# Substitutions in an antibody Fv against a bacterial glyoxalase-family protein

The target was a bacterial glyoxalase/fosfomycin resistance/dioxygenase domain-containing protein, or possibly one domain of it. The site lay mainly on its strands and adjoining loops.

Target sequence: MELGQFSVSLTVKDIAKSKAFYETLGFNAHPECGSIADKWLILQKDTTVIGLFEGMFESNILTFNPTDVRAIEKHLQDNGIAIDSPTKGDAGPTHCVLKDPDGNSIMFDQF

Starting Fv: VH: QVQLVQSGAEVKKPGSSVKVSCKASGYSSPYYRDSWVRQAPGQGLEYLGYINNVNGIANYNEKFKGRVTITADKSTSTAYMELSSLRSEDTAVYYCARIEINLSRLITKYVWGQGTMVTVSS VL: DVVMTQSPLSLPVTLGQPASISCRSSQSLLDANGDNFLNWFQQRPGQSPRRLIYKASNRDSGVPDRFSGSGSGTDFTLKISRVEAEDVGVYYCMQSFEQPRTFGQGTKLEIK

This is the structural model for those sequences.
Amino acid sequence: MELGQFSVSLTVKDIAKSKAFYETLGFNAHPECGSIADKWLILQKDTTVIGLFEGMFESNILTFNPTDVRAIEKHLQDNGIAIDSPTKGDAGPTHCVLKDPDGNSIMFDQF
Amino acid sequence: QVQLVQSGAEVKKPGSSVKVSCKASGYSSPYYRDSWVRQAPGQGLEYLGYINNVNGIANYNEKFKGRVTITADKSTSTAYMELSSLRSEDTAVYYCARIEINLSRLITKYVWGQGTMVTVSS
Amino acid sequence: DVVMTQSPLSLPVTLGQPASISCRSSQSLLDANGDNFLNWFQQRPGQSPRRLIYKASNRDSGVPDRFSGSGSGTDFTLKISRVEAEDVGVYYCMQSFEQPRTFGQGTKLEIK
């Protein structure tokens, strides 16, 4: 079962400070994906992707970009795992959201 | 898969305002911006600005001197562009374009509305 | 604002022949990760624009392989290996490196 490319979405209190912090580690903001003004932005260093979100989410989100989110959702449901926000429709881009046993948010987002 | 349908053509007098709507249907990424671009007759493309779907914050091309307002209604999946103090040079086709963002792959998709002709004449 | 300059502005081409369009930016569009944030759009007569190429050289979904993009930094090229009748229209480069996004003047491709 292919989960896809991983990224993490971090909730931050001051996106400008957080951006500056990760830039000291060699991350660079993606010019097409958000900005300080947008209150969200995406940082990249090599293959590592970190999203920063100010005031938009209650908790951090582990994000995967699968080619088939509906197959992942069905597999989770077949194993008795609750889905907090299910996929919509029968085909095409969609996402689902669930929590792990410790309450960490996981999103599967099919682009 | 997402489709953008814009409101119909408008004829306006100088000094008035116009508000163009752009309704999305179908499935869309949870992360996107709705941008506005215009094209005067026989001319190239000109970027007006965008609105971020997550927080509703808009960003404007300063060229428009505060005459443009971009808003969105999250519950109806509809973006709006309002241009005030209309002049004859504002005669153009106005396009909305959705930029869907894949966070992990850092790539974008563009989807364009059909365009809305706004004619400003006395 | 980043100024985008296209040449030629008018491009008459014989069917089946190659076509080449240049785009130059007033500043580098290359980021620290080695990506160039330059896009190519096609606008067929009476239609909305359609993206052909993103990040200078990547074909968008559904774009025929006769379209290719190249270049880095400030100088970019769109090539059509064999022009077909459906390729008639205006082609725009656009930088997505900074706000506001800016377009080139357009290149009108016509069949002669």

All structures and outcomes were computed, not measured, and binding changes reflect how each variant's predicted interface was rated. Numbering is sequential along each chain, and antibody residues are labelled heavy or light.

## Round 1: heavy S104T

Following heavy S104T, the Fv was predicted to bind far more tightly than the starting design. In CDR-H3, serine had hydrogen-bonded to target Gln5, Ser7 and Asn65. Threonine bonded to Gln5 and Ser7 and added packing against target Phe6, while heavy Asn102 took up a bond to Asn65. The extra methyl group probably improved the fit while preserving a useful hydroxyl. This variant became the baseline.

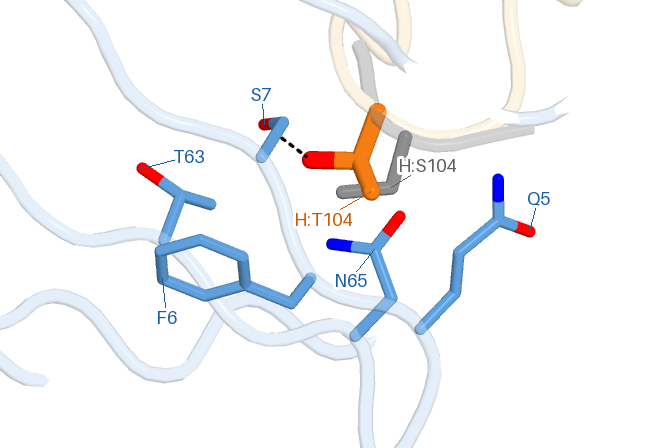
Heavy S104T near target Gln5, Phe6, Ser7 and Asn65, with the old side chain gray, the new one orange and target residues blue. Only one of the repeated predictions is pictured each time, with dashes for its possible hydrogen bonds; the text counts only contacts that most of the models share.

## Round 2: light F37Y

Light F37Y underperformed the baseline by a wide predicted margin. Both rings at this CDR-L1 position lay against target His30, Pro31 and Glu32, and tyrosine added a hydrogen bond to His30. However, heavy-chain contacts with target Met56, Asp109 and Phe111 were lost, suggesting that accommodating the hydroxyl shifted the wider interface.

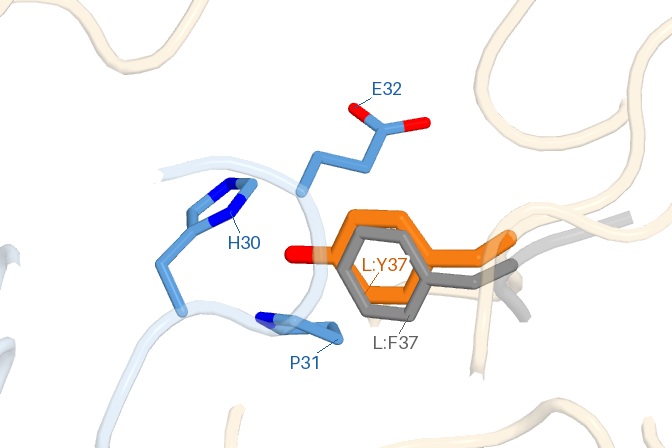
Light F37Y beside target His30, Pro31 and Glu32.

## Round 3: light S96H

Light S96H strongly destabilized the modelled complex. The CDR-L3 serine had touched and hydrogen-bonded to target Glu32. Histidine may have been too bulky there, but the variant could not be placed reliably enough to tell.

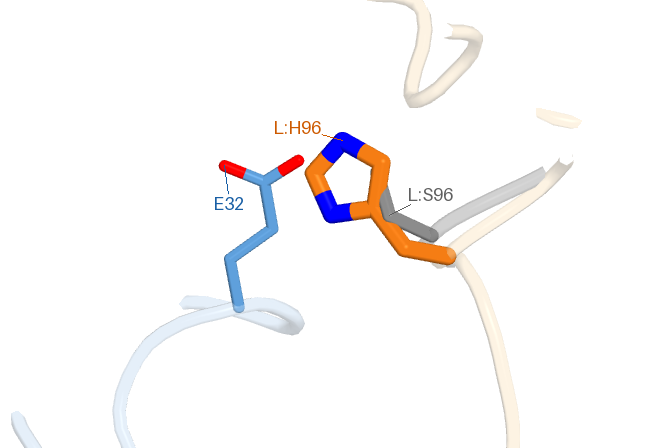
Light S96H laid onto the earlier design's pose, beside target Glu32.

## Round 4: light N33Y

With light N33Y, predicted binding was much weaker. The CDR-L1 asparagine had hydrogen-bonded to target Gln44. The variant's binding geometry was uncertain, so a poor fit of the large ring in place of a compact amide remained only a possible cause.

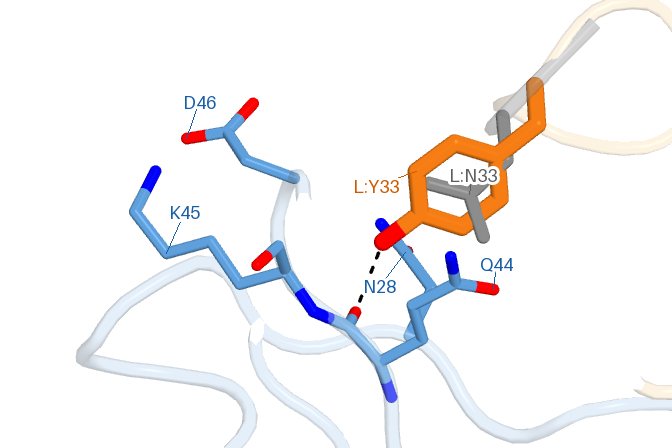
Light N33Y near target Asn28 and Gln44.

## Round 5: heavy N55I

Heavy N55I fell far below the baseline in the predictions. The CDR-H2 asparagine had bonded to the backbone of target Asp38 and rested against target Met56. An isoleucine side chain cannot form that hydrogen bond, a plausible explanation, although no dependable structure emerged.

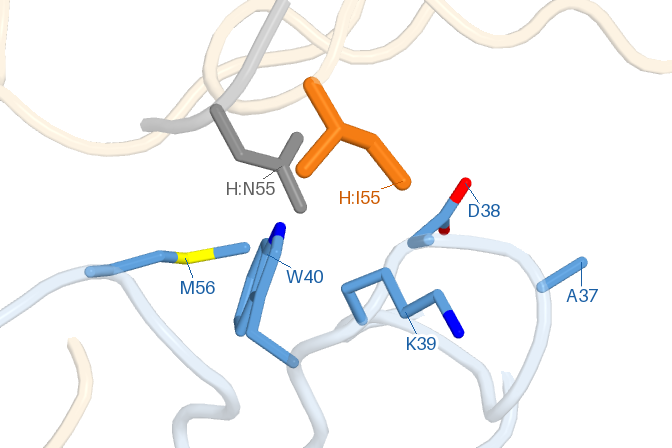
Heavy N55I near target Asp38 and Met56.

## Round 6: light D31W

Light D31W strongly stabilized the modelled complex. The CDR-L1 aspartate had only grazed target Pro31. Tryptophan spread across target Asn28, Ala29, His30, Pro31 and Gln44 and hydrogen-bonded to the Ala29 backbone. Its broad ring probably helped by covering surface that the short, charged side chain had left exposed. The substitution joined heavy S104T in the baseline.

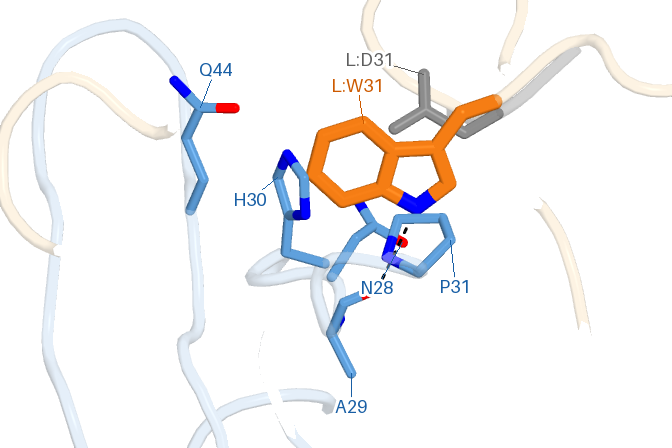
Light D31W beside target Asn28 through Pro31 and Gln44.

## Round 7: heavy N102W

Following heavy N102W, the Fv was expected to bind far less tightly. Tryptophan kept this CDR-H3 position in contact with target Phe111 but gave up the hydrogen bond to target Asn65. Heavy Tyr27 also lost its hold on target His95. The position appeared to favor a compact polar group over bulk.

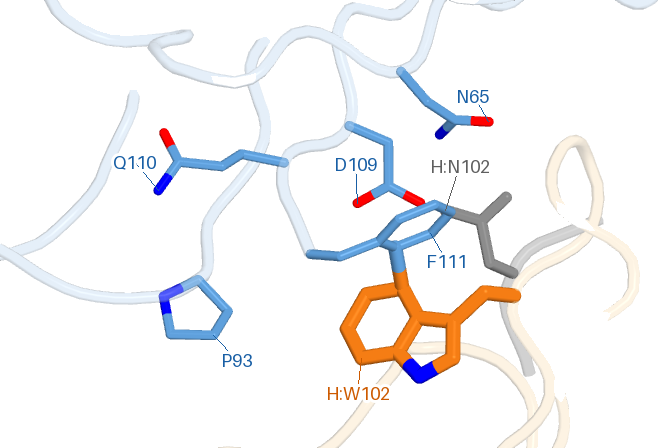
Heavy N102W near target Asn65 and Phe111.

## Round 8: heavy L103I

Heavy L103I outperformed the baseline in the predictions. In CDR-H3, leucine had touched target Trp40, Ile42 and Phe53, whereas isoleucine touched only Ile42. The contacts therefore did not explain the gain, though branching nearer the backbone may have suited the loop's shape. The substitution was carried forward.

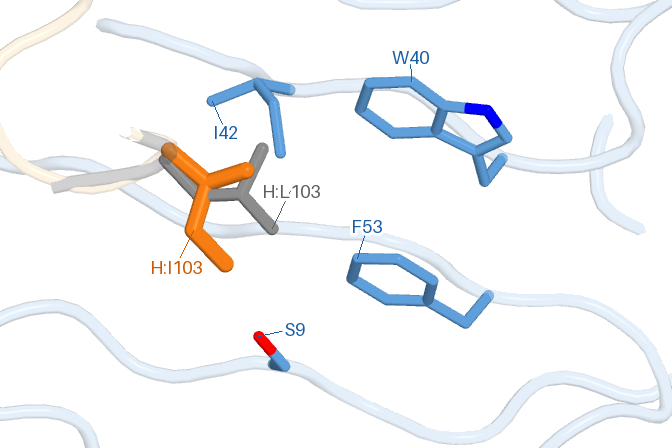
Heavy L103I near target Trp40, Ile42 and Phe53.

## Round 9: heavy T104H

Heavy T104H destabilized the computed complex. Histidine reached target Thr63, Phe64 and Asp109 and bonded to Thr63, but lost threonine's bonds to target Gln5 and Ser7 and its packing against Phe6. The new contacts apparently did not make up for the smaller residue's close fit along that strand.

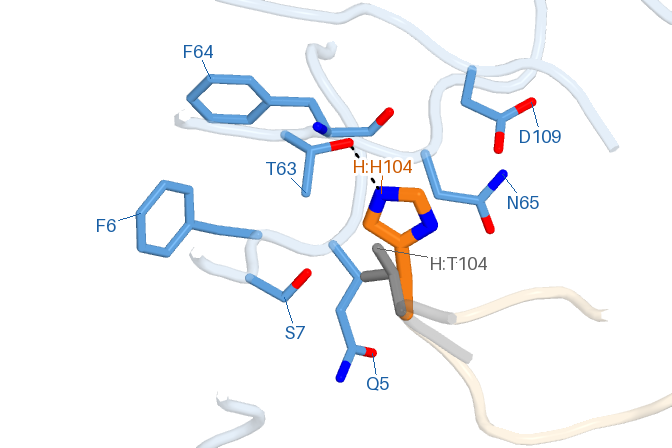
Heavy T104H among target Gln5, Phe6, Ser7, Thr63 and Asn65.

## Round 10: light F37M

With light F37M, the Fv was predicted to bind about as tightly as the baseline, which was retained. Methionine kept the contacts with target His30, Pro31 and Glu32, although light Phe97 lost touch with Pro31. Together with the tyrosine result, this suggested that nonpolar packing mattered more here than aromaticity.

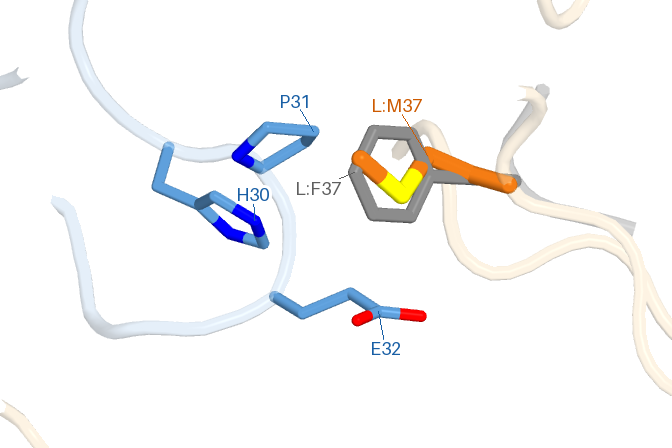
Light F37M beside target His30, Pro31 and Glu32.

## Round 11: light F97W

Light F97W roughly matched the baseline in the predictions and was not adopted. Either ring at this CDR-L3 position contacted only target Pro31, so the larger one seemed to add little.

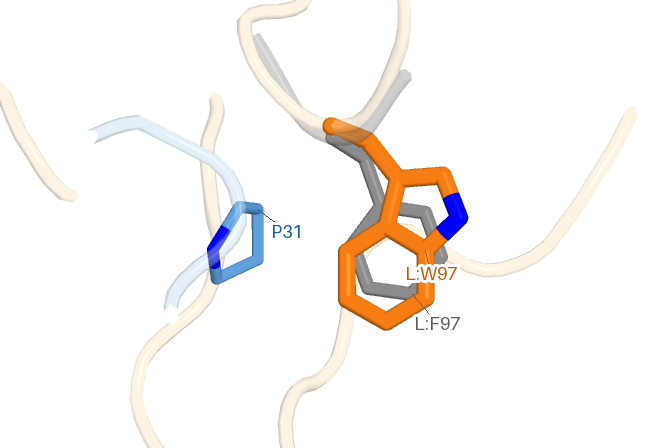
Light F97W beside target Pro31.

## Round 12: light W31Y

Light W31Y left the modelled stability essentially unchanged. Tyrosine still covered target Asn28 through Pro31, losing contact with target Gln44 but adding a bond to the Asn28 backbone. Either hydrogen-bonding aromatic appeared to suit this loop, and tryptophan stayed in the baseline.

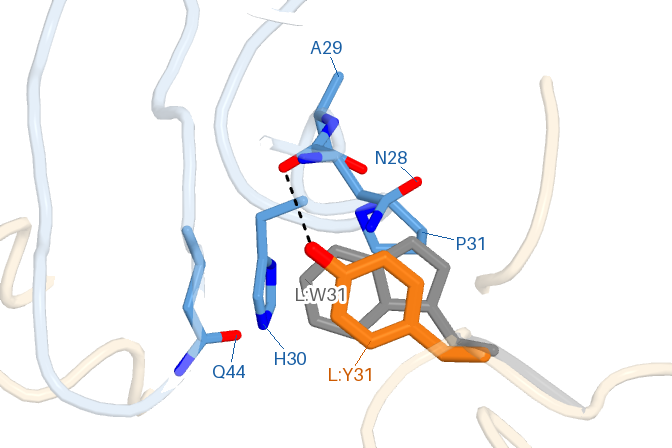
Light W31Y beside target Asn28 through Pro31 and Gln44.

## Round 13: heavy E100D

After heavy E100D, predicted binding was about as tight as before. Both acidic residues at this CDR-H3 position lay against target Phe111, suggesting that glutamate's extra length was dispensable. The baseline stood.

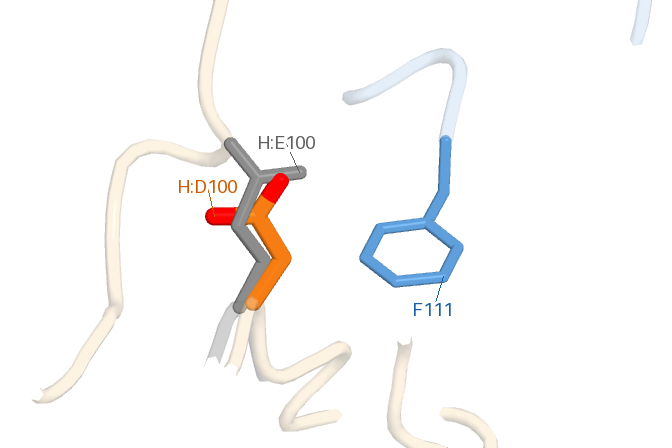
Heavy E100D beside target Phe111.

## Round 14: light R101L

Light R101L was computed to be about level with the baseline and was not kept. The CDR-L3 arginine had bonded to the backbone of target Pro31, while leucine made no persistent contact. That bond probably contributed little overall.

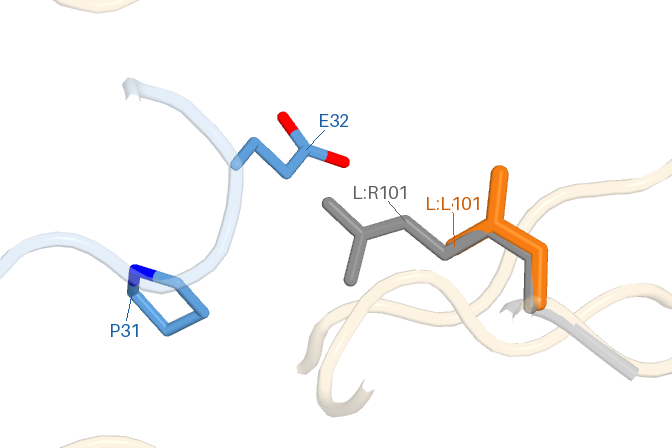
Light R101L near target Pro31 and Glu32.

## Round 15: heavy Y50A

Heavy Y50A destabilized the predicted complex. The CDR-H2 tyrosine had packed against and hydrogen-bonded to target Asp38. Alanine held no lasting contact, and heavy Asn52 also lost its packing against Asp38. The cost likely came from leaving this carboxylate less well supported.

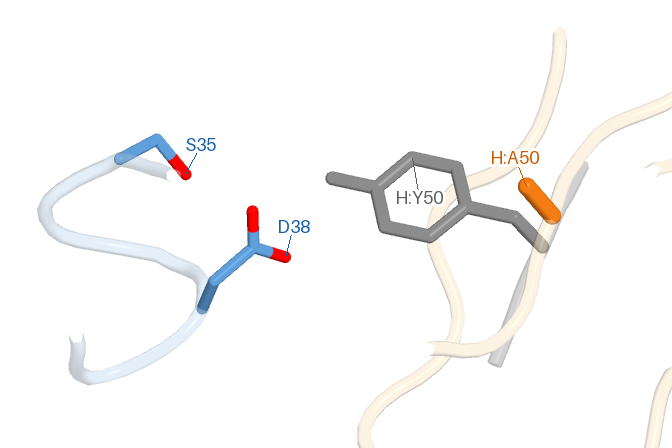
Heavy Y50A near target Ser35 and Asp38.

## Round 16: light N33P

Following light N33P, expected binding was close to that of the baseline, which was retained. Proline lost the bond to target Gln44 and took over contact with target Asn28 from light Ala32. The bond thus seemed dispensable, making bulk the likelier problem with tyrosine at this position.

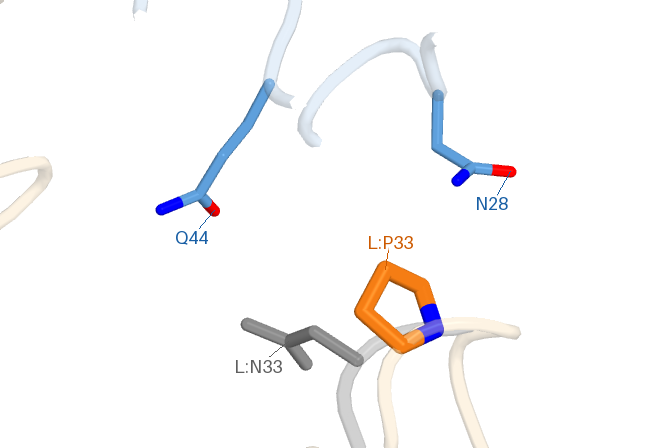
Light N33P near target Asn28 and Gln44.

## Heavy S104T + heavy L103I + light D31W

The best design combined these three substitutions and was predicted to bind far more tightly than the starting Fv, with a confidently modelled interface.

Final Fv: VH: QVQLVQSGAEVKKPGSSVKVSCKASGYSSPYYRDSWVRQAPGQGLEYLGYINNVNGIANYNEKFKGRVTITADKSTSTAYMELSSLRSEDTAVYYCARIEINITRLITKYVWGQGTMVTVSS VL: DVVMTQSPLSLPVTLGQPASISCRSSQSLLWANGDNFLNWFQQRPGQSPRRLIYKASNRDSGVPDRFSGSGSGTDFTLKISRVEAEDVGVYYCMQSFEQPRTFGQGTKLEIK

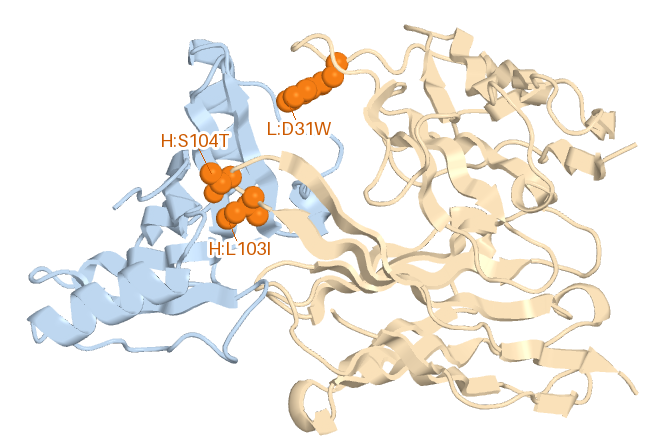
The whole final complex, with the target pale blue, the Fv pale orange and side chains that differ from the start as orange spheres.

## What the predictions favored

CDR-H3 carried much of the contact with the target's strands. The predictions favored a small, branched, hydroxyl-bearing threonine at heavy 104, isoleucine at heavy 103 against target Ile42, and a compact amide at heavy 102 bonding to target Asn65. In CDR-H2, they favored keeping heavy Tyr50 and Asn55 as hydrogen-bond partners for target Asp38.

Along the target loop from Asn28 to Glu32, the preferred residues were tryptophan or tyrosine at light 31, nonpolar phenylalanine or methionine at light 37, and a small polar serine at light 96. Light 33 accepted asparagine or proline, and heavy 100, light 97 and light 101 each tolerated the one alternative tried.

The predictions argued against large rings at heavy 102, heavy 104, light 33 and light 96, tyrosine at light 37, and removal of the polar groups around target Asp38. A large increase in size helped only where the original residue had scarcely reached the target, and a new hydrogen bond alone did not ensure tighter predicted binding.